The target was the Antitoxin Xre/MbcA/ParS-like toxin-binding domain-containing protein of Enterobacterales, or possibly one domain of it: MGLELDYIGDNAWNDLVKSFNEVYSNADVDILTEKMNGACDMAIVINGKIGLKGGLEWMKRKAKMLENIRPLDCLNDPELIKRLRQYLIELPC

The starting binder was an antibody Fv, made of heavy-chain (HC) and light-chain (LC) variable domains: VH: QVQLVQSGAEVKKPGASVKVSCKASGYTFDDLDVNWVRQAPGQGLEWMGDINTISGITQYDKKFQGRVTMTRDTSISTAYMELSRLRSDDTAVYYCARHIYDSNIGDNKIVWGQGTTVTVSS VL: DIQMTQSPSFLSASVGDRVTITCRASQGIGFLLAWYQQKPEKAPKRLIYAASILDSGVPSRFSGSGSGTEFTLTISSLQPEDFATYYCQQIFNKPLTFGQGTKLEIK

The two are predicted to dock like this:
């Protein structure tokens, strides 16, 4: 159990994605999308908050805020996707 | 419980450098960033940059680029901020801050160090 | 860089008053805004994140609202311990800039 219990909701997530896409849509997002198994919404937010170089490293690293799994480990489970989205929302950068 | 303990106050001359330490106690370093924020006397808060304590990847505000270096030593849970070519307008309190995740209650908190006063005067 | 502008810079109010502080971003930041309280010679304390979510332990008289470029911190009934300086910070994109602050003093 983790941040998915605090998830702010799909509407808020989609609004956030829209805000970043208006400012930070570029070729780096395409690279991140591939690494995120096609999750373009995640890639847009990762690029905006972290950037390409940091994002590629971040997605492979276990995170305490994810209960010691990687961002990449979240992509095939709807509840873990909520956890990852909430982690990106709360990430201070 | 979890504390960030910073090194003590420093008095420096213009042109010198200062290195401030920030040691985490009650918590081992994890994958979360350490942020550095300063505050000149009577002024507001100013974000300087951050460092990821595992990867060592840094980002700096352009105002400090070329003068600031942020590092860490994971073996002693300590982050460092070094500012070079000091000027009188670098006189400020320097803070470190980071997120702390409590997995028992699933809560994200921000912890700040106590601040380090750096005075730059001739 | 995203510039954050707070208004007012200085506010005088009485215990029991309703107080509103505004923060304006130079570009859209979604809801990625935090509010901090700072008392003299102390580190800041986060009150609110994601524009409207109270940190644990923060009294319910504090509330936040807004999205995009305009954000508001409200204290519904001012208490003696609320006299402090308040800062907003955008956490949308680095550098993670703060507003210039609002000093709230007792009238």
């Amino acid at each position: 159990m983790g941040l998915e219990l605090d998830y702010i909701g799909d509407n808020a997530w989609n609004d956030l994605v829209k805000s970043f896409n208006e400012v930070y849509s570029n070729a780096d997002v395409d690279i991140l999308t591939e690494k995120m198994n096609g999750a373009c919404d995640m890639a847009i937010v990762i690029n905006g908050k972290i950037g390409l170089k940091g994002g590629l490293e971040w997605m492979k690293r276990k995170a305490k805020m994810l209960e010691n799994i990687r961002p990449l480990d979240c992509l095939n489970d709807p509840e873990l996707i909520k956890r990852l989205r909430q982690y990106l929302i709360e990430l201070p950068c | 419980q979890v504390q960030l303990v910073q090194s003590g106050a420093e008095v420096k001359k213009p042109g010198a450098s200062v290195k401030v330490s920030c040691k985490a106690s009650g918590y081992t370093f994890d994958d979360l960033d350490v942020n550095w924020v300063r505050q000149a006397p009577g002024q507001g808060l100013e974000w300087m940059g951050d460092i990821n304590t595992i990867s060592g990847i840094t980002q700096y505000d352009k105002k400090f680029q070329g003068r600031v270096t942020m590092t860490r030593d994971t073996s002693i849970s300590t982050a460092y901020m070094e500012l070079s070519r000091l000027r009188s307008d670098d006189t400020a309190v320097y803070y470190c801050a980071r997120h702390i995740y409590d997995s028992n209650i699933g809560d994200n908190k921000i912890v700040w160090g106590q601040g380090t006063t750096v005075t730059v005067s001739s | 860089d995203i510039q954050m502008t707070q208004s007012p810079s200085f506010l005088s109010a009485s215990v029991g008053d309703r107080v509103t502080i505004t923060c304006r971003a130079s570009q859209g930041i979604g809801f990625l805004l935090a509010w901090y309280q700072q008392k003299p010679e102390k580190a800041p304390k986060r009150l609110i994140y994601a524009a409207s979510i109270l940190d644990s332990g923060v009294p319910s008289r504090f509330s936040g609202s807004g999205s995009g470029t305009e954000f508001t911190l409200t204290i519904s009934s001012l208490q003696p311990e609320d006299f402090a300086t308040y800062y907003c910070q955008q956490i949308f994109n680095k550098p993670l800039t703060f507003g210039q602050g609002t000093k709230l003093e007792i009238k």

The site combined helices and loops. At the start, aromatic and aliphatic LC side chains covered a helical surface that included target Leu16, Phe20 and Ile89, while HC gathered around a loop bearing target Arg61, Ala63, Lys64 and Met65. Both chains reached the target's C-terminal residues, HC at Pro92 and LC at Cys93. Numbering is sequential along each chain and follows no antibody convention. All structures and binding outcomes here were computed, with no affinity measurements behind them. Each step was compared with the baseline, the best design up to that point.

The first step, HC p.Ser55Gly, greatly reduced predicted binding. The serine had only grazed target Arg61, and the variant could not be placed reliably on the target. So slight a contact did not explain the loss, although glycine may have made CDR-H2 too flexible.

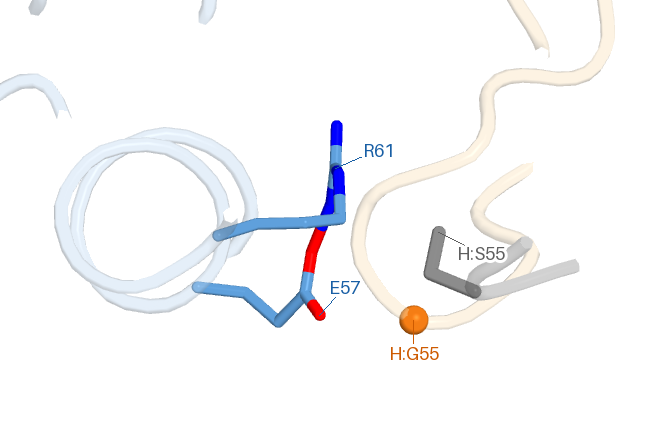
HC p.Ser55Gly is overlaid on the baseline pose, with the old side chain in gray, the new residue in orange, and target Glu57 and Arg61 in blue. The close-ups each come from a single predicted structure, whose polar contacts are dashed; some don't hold up in repeat predictions, and the text doesn't count them.

LC p.Leu32Ile was strongly disfavored by the calculation. The CDR-L1 leucine had rested against target Leu16, Phe20 and Lys49, whereas its isomer gave no dependable binding geometry. Isoleucine is just as large but branches at the beta carbon, next to the backbone, which suggested a problem of shape.

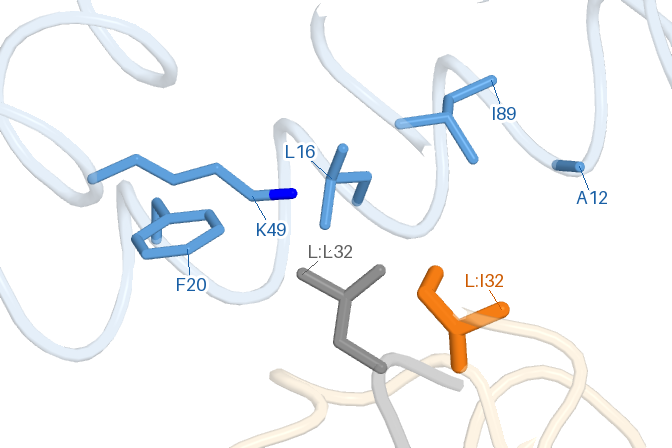
LC p.Leu32Ile is shown among target Ala12, Leu16, Phe20, Lys49 and Ile89.

With LC p.Leu32Ala, predicted affinity decreased, though less severely. The arrangement of the complex was again uncertain. A methyl group was probably too short to replace leucine against target Leu16 and Phe20.

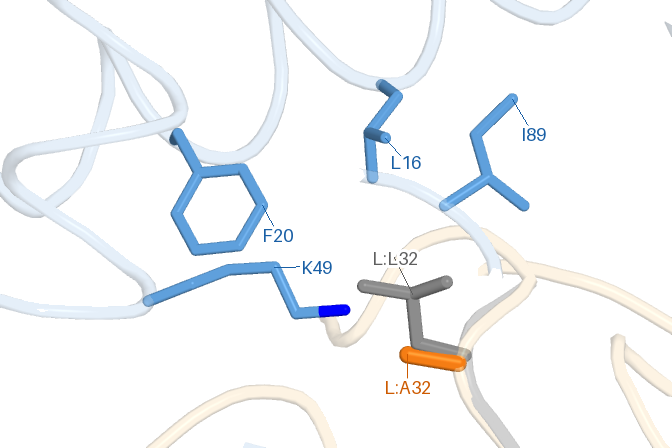
LC p.Leu32Ala is overlaid on the baseline pose beside target Leu16, Phe20, Lys49 and Ile89.

LC p.Leu32Val made the Fv much less likely to bind, by the model, and no reliable complex emerged. Both beta-branched replacements had thus fared worse than alanine. The position appeared to need leucine's reach and to tolerate bulk near the backbone poorly.

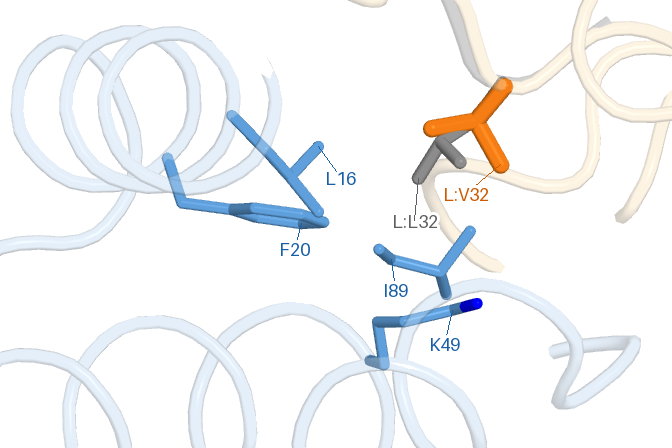
LC p.Leu32Val is overlaid on the baseline pose near target Leu16, Phe20, Lys49 and Ile89.

The next step paired HC p.Asp31Thr with LC p.Lys94Ala, and predicted affinity decreased sharply. The CDR-H1 aspartate had lain against target Ala63 and the CDR-L3 lysine against target Cys93. The variant had no trustworthy pose, and the loss could not be assigned to either substitution.

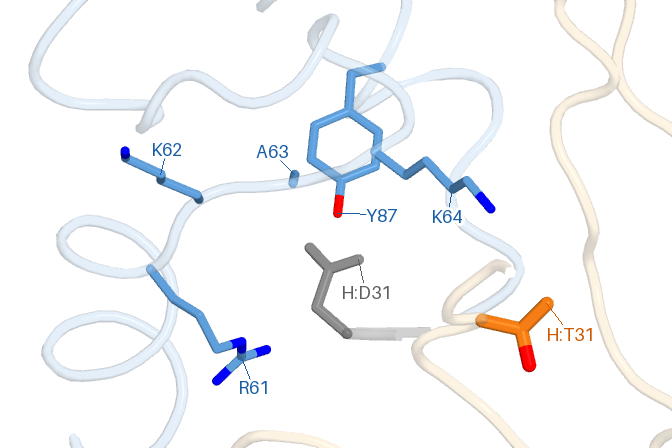
HC p.Asp31Thr is overlaid on the baseline pose with target Arg61 through Lys64 and Tyr87.

HC p.Ser103Ile, in CDR-H3, greatly reduced predicted binding. The serine had made only a glancing contact with target Glu67, too little to explain why the variant lacked a settled pose. A branched, hydrophobic side chain may have suited this part of the loop poorly.

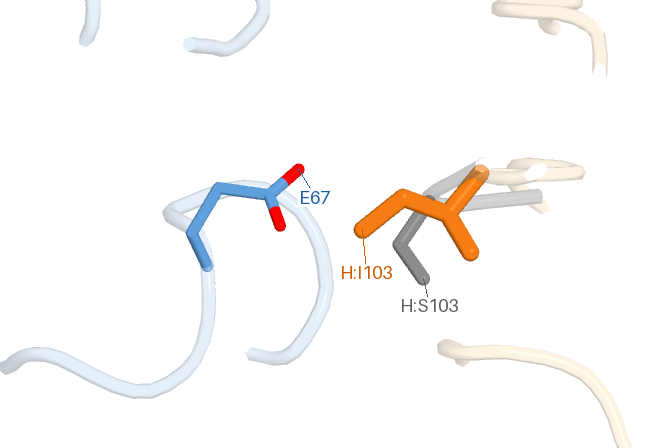
HC p.Ser103Ile is overlaid on the baseline pose next to target Glu67.

Together, HC p.Asn52Leu and HC p.Asn108Leu were strongly disfavored by the calculation. HC Asn52 had had no lasting partner on the target, while HC Asn108 had leaned on target Met65. The variant could not be positioned with confidence. Leucine cannot replace an amide's hydrogen bonds, which often shape antibody loops, but the two effects were not separated.

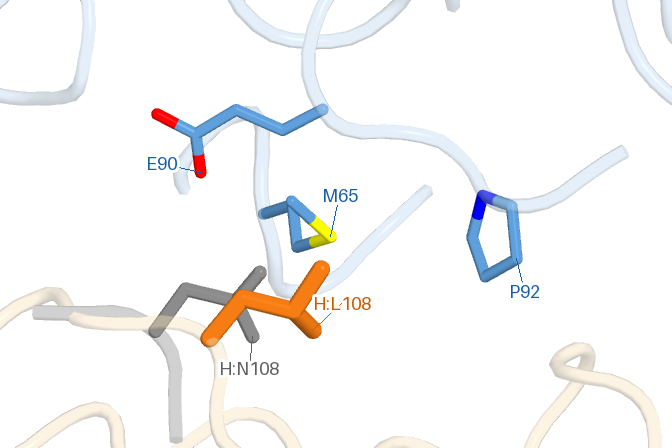
HC p.Asn108Leu is shown with target Met65, Glu90 and Pro92.

After HC p.Ile54Phe, the design was far less likely to bind, by the model. The CDR-H2 isoleucine had lain against target Arg61, and no convincing complex formed with phenylalanine, whose rigid ring may not have fitted there. The starting design remained the baseline.

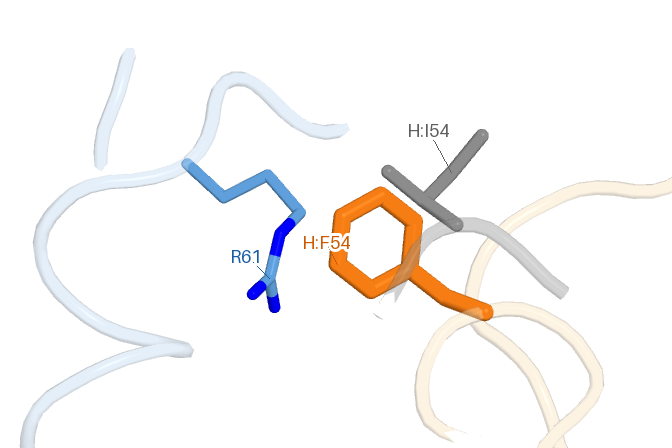
HC p.Ile54Phe is shown beside target Arg61.

LC p.Ile53Arg and LC p.Asn93Gln came in one step, and predicted binding was improved. Where isoleucine had only brushed target Ile8, the CDR-L2 arginine lay against it and hydrogen-bonded to the backbone of target Asp6, as suits a long side chain tipped with donors. The CDR-L3 glutamine lost the asparagine's hydrogen bond and close packing with target Tyr24, but neighboring LC Phe92 gained a backbone hydrogen bond to that tyrosine and contact with target Val23. Packing was lost between HC Asp30 and target Lys64, and between LC Leu32 and target Lys49. Neither substitution could be credited alone, and both entered the baseline.

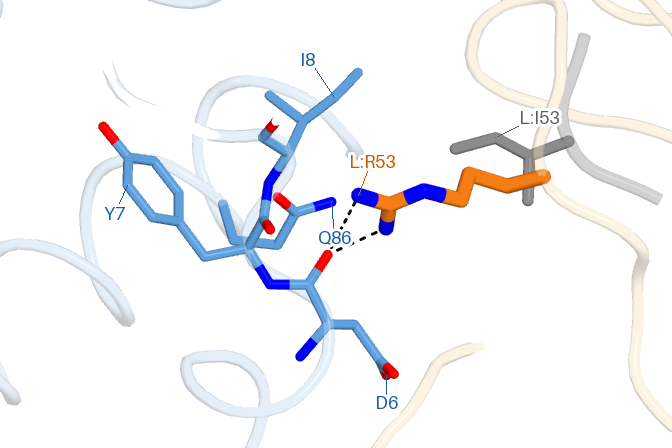
LC p.Ile53Arg is shown with target Asp6, Tyr7, Ile8 and Gln86.

With HC p.Leu32Ser, predicted affinity decreased steeply. This CDR-H1 leucine had packed against target Met65, and the serine variant had no well-defined pose. A small polar group probably could not supply the nonpolar surface needed there.

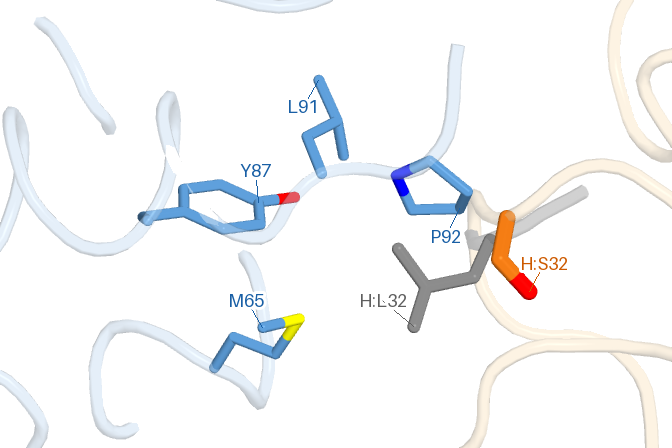
HC p.Leu32Ser is shown with target Met65, Tyr87, Leu91 and Pro92.

LC p.Gly30Ile was favored by the calculation and carried forward. Glycine had scarcely reached target Ser19, whereas isoleucine covered both Ser19 and Leu16, plausibly extending the hydrophobic contact of CDR-L1 along that helix. Elsewhere, HC Asp30 gained packing with target Ala63 and Lys64 and a hydrogen bond to the latter's backbone. LC Leu32 drew away from target Leu16, and LC Arg53 from target Ile8.

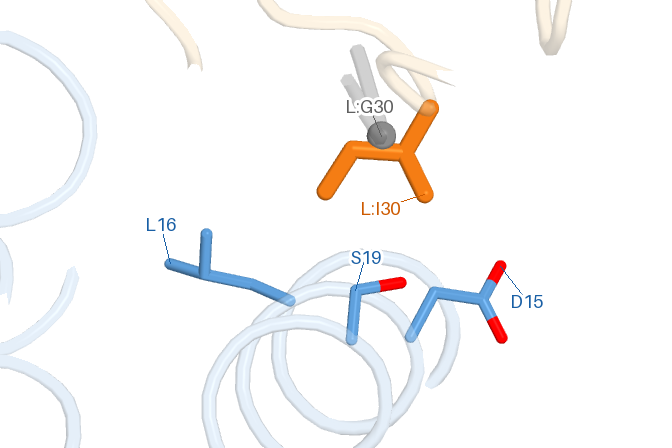
LC p.Gly30Ile is shown against target Asp15, Leu16 and Ser19.

HC p.Ser103Glu left predicted binding essentially unchanged and was not kept. Neither residue held a steady contact with the target. HC Asp31 gained hydrogen bonds to target Trp58 and Tyr87, while HC Asp30 lost its hold on target Ala63 and Lys64, perhaps an even exchange. The position seemed to accept a polar residue more readily than isoleucine, although the baselines differed.

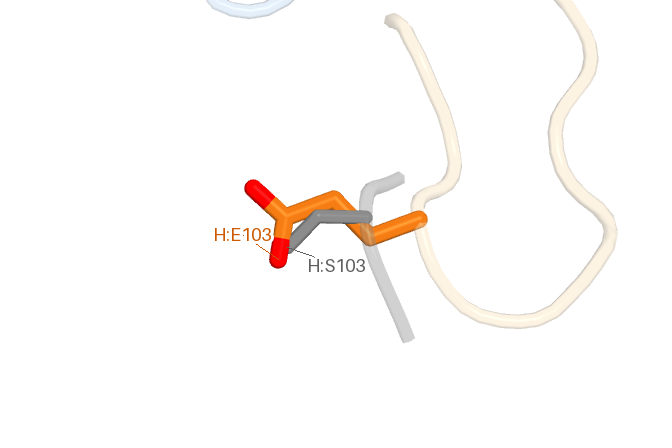
HC p.Ser103Glu is shown with no target residue near enough to draw.

With HC p.Asp107Arg, predicted affinity increased greatly. The CDR-H3 aspartate had held a negative charge close to target Asp6. Arginine packed against that residue and formed salt bridges with both it and target Glu90, and LC Arg53 regained contact with target Ile8. Turning repulsion into attraction at an acidic patch was the likely cause, and the variant became the baseline.

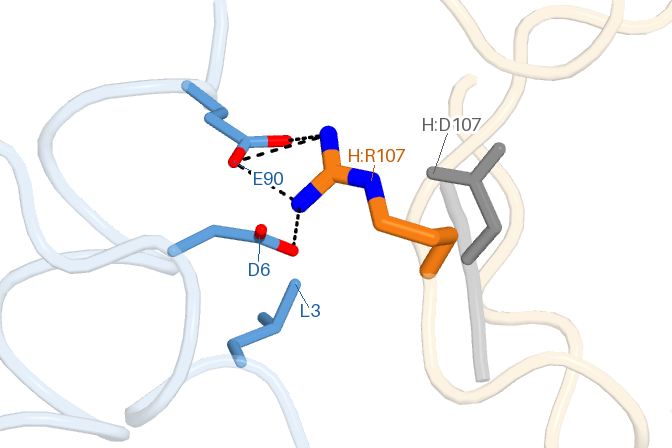
HC p.Asp107Arg is shown with target Leu3, Asp6 and Glu90.

Combining HC p.Tyr101Ile with LC p.Lys94Ser greatly reduced predicted binding. The CDR-H3 tyrosine had spanned target Leu3, Lys64 and Met65, but isoleucine no longer reached Leu3. Serine lost the lysine's packing against target Cys93 and its hydrogen bond to that residue's backbone. HC Tyr27 and HC Asp30 also stopped packing against target Lys64. Either substitution could have been responsible.

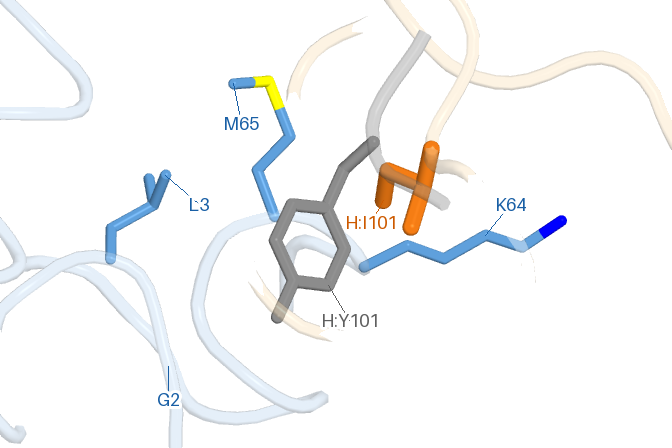
HC p.Tyr101Ile is shown with target Gly2, Leu3, Lys64 and Met65.

HC p.Ser55Glu with HC p.Tyr101Thr was strongly disfavored by the calculation. Glutamate kept the contact that serine now made with target Lys53. Threonine retained target Lys64 and Met65 but lost Leu3, and HC Tyr27 again left target Lys64, although LC Tyr49 gained a hydrogen bond to target Glu90. The recurring losses suggested that the ring of HC Tyr101 mattered for its reach, but no step isolated it.

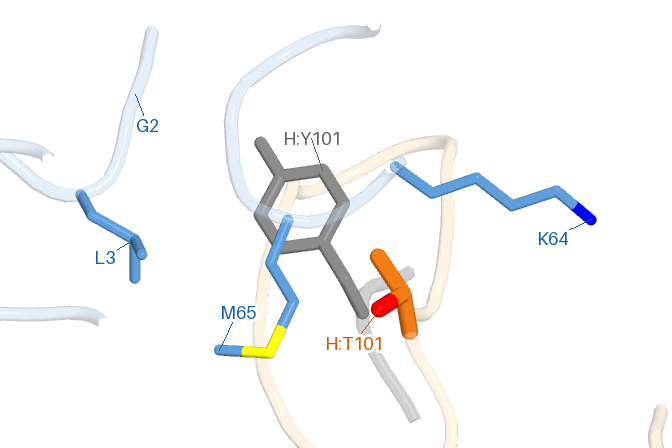
HC p.Tyr101Thr is shown near target Gly2, Leu3, Lys64 and Met65.

After LC p.Arg53Tyr, predicted affinity was about the same, so arginine stayed. Tyrosine preserved the packing against target Ile8 but not the hydrogen bond to target Asp6, suggesting that this bond was dispensable. HC Asp30 gained a salt bridge to target Arg61 and HC Asn108 packed against target Glu90, while HC Tyr27 and HC Asp30 lost packing with target Lys64.

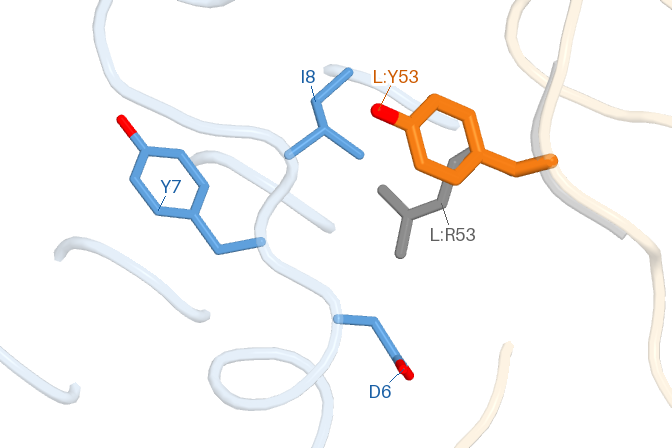
LC p.Arg53Tyr is shown with target Asp6, Tyr7 and Ile8.

HC p.Leu32Pro was neither clearly favored nor disfavored by the calculation, and was not adopted. In this baseline the leucine lay among target Ile50, Trp58 and Leu91, of which proline kept only Leu91. The same packing was lost at target Lys64 and gained at Glu90 as in the preceding step. Unlike serine earlier, proline may have retained enough nonpolar contact while stiffening the loop.

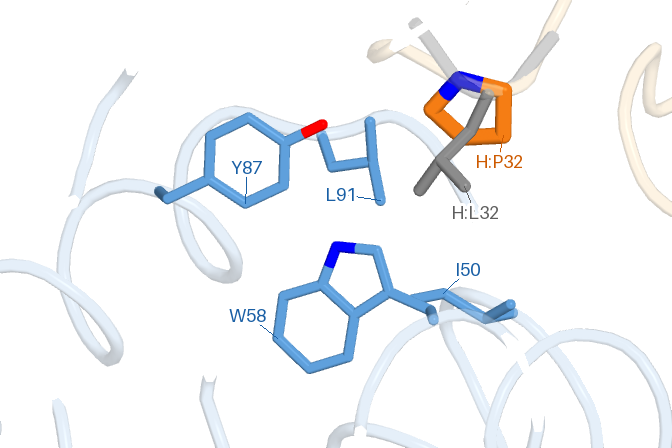
HC p.Leu32Pro is shown among target Ile50, Trp58, Tyr87 and Leu91.

HC p.Phe29Tyr together with LC p.Arg53Tyr left predicted binding about unchanged, and the baseline stood. The HC phenylalanine had merely skirted target Arg61, and its replacement found no steady partner. The LC tyrosine again kept target Ile8 and gave up the bond to Asp6, while HC Asp31 gained a salt bridge to target Arg61.

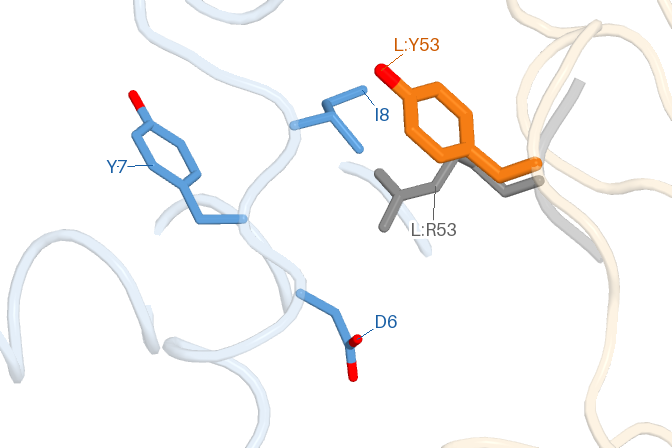
LC p.Arg53Tyr, from the paired variant, is shown beside target Asp6, Tyr7 and Ile8.

The best design of the series carried HC p.Asp107Arg, LC p.Gly30Ile, LC p.Ile53Arg and LC p.Asn93Gln. Its interface was confidently predicted, and it was far more likely to bind than the start, by the model.

Its sequence was: VH: QVQLVQSGAEVKKPGASVKVSCKASGYTFDDLDVNWVRQAPGQGLEWMGDINTISGITQYDKKFQGRVTMTRDTSISTAYMELSRLRSDDTAVYYCARHIYDSNIGRNKIVWGQGTTVTVSS VL: DIQMTQSPSFLSASVGDRVTITCRASQGIIFLLAWYQQKPEKAPKRLIYAASRLDSGVPSRFSGSGSGTEFTLTISSLQPEDFATYYCQQIFQKPLTFGQGTKLEIK

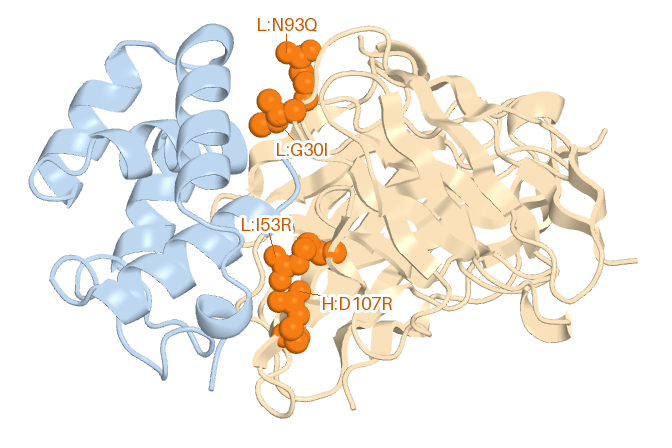
The whole final complex is shown with the target in pale blue, the binder in pale orange and the side chains that differ from the start as orange spheres.

For this target, the predictions most clearly favored a positive charge at HC 107, facing target Asp6 and Glu90. They also favored nonpolar cover for the helical surface, with LC Ile30 on target Leu16 and Ser19 and with LC Leu32 on target Phe20, flanked by the rings of LC Phe31 and LC Phe92. On the other chain they preferred a nonpolar residue at HC 32 and isoleucine over phenylalanine at HC 54. Paired substitutions gave less direct support for keeping HC Tyr101 across target Leu3, Lys64 and Met65, and LC Lys94 at target Cys93. LC 53 accepted either arginine or tyrosine against target Ile8. The calculations argued against an acidic residue at HC 107, short or beta-branched residues at LC 32, serine at HC 32, glycine at HC 55 and isoleucine at HC 103, even though those last two positions had made little contact when changed.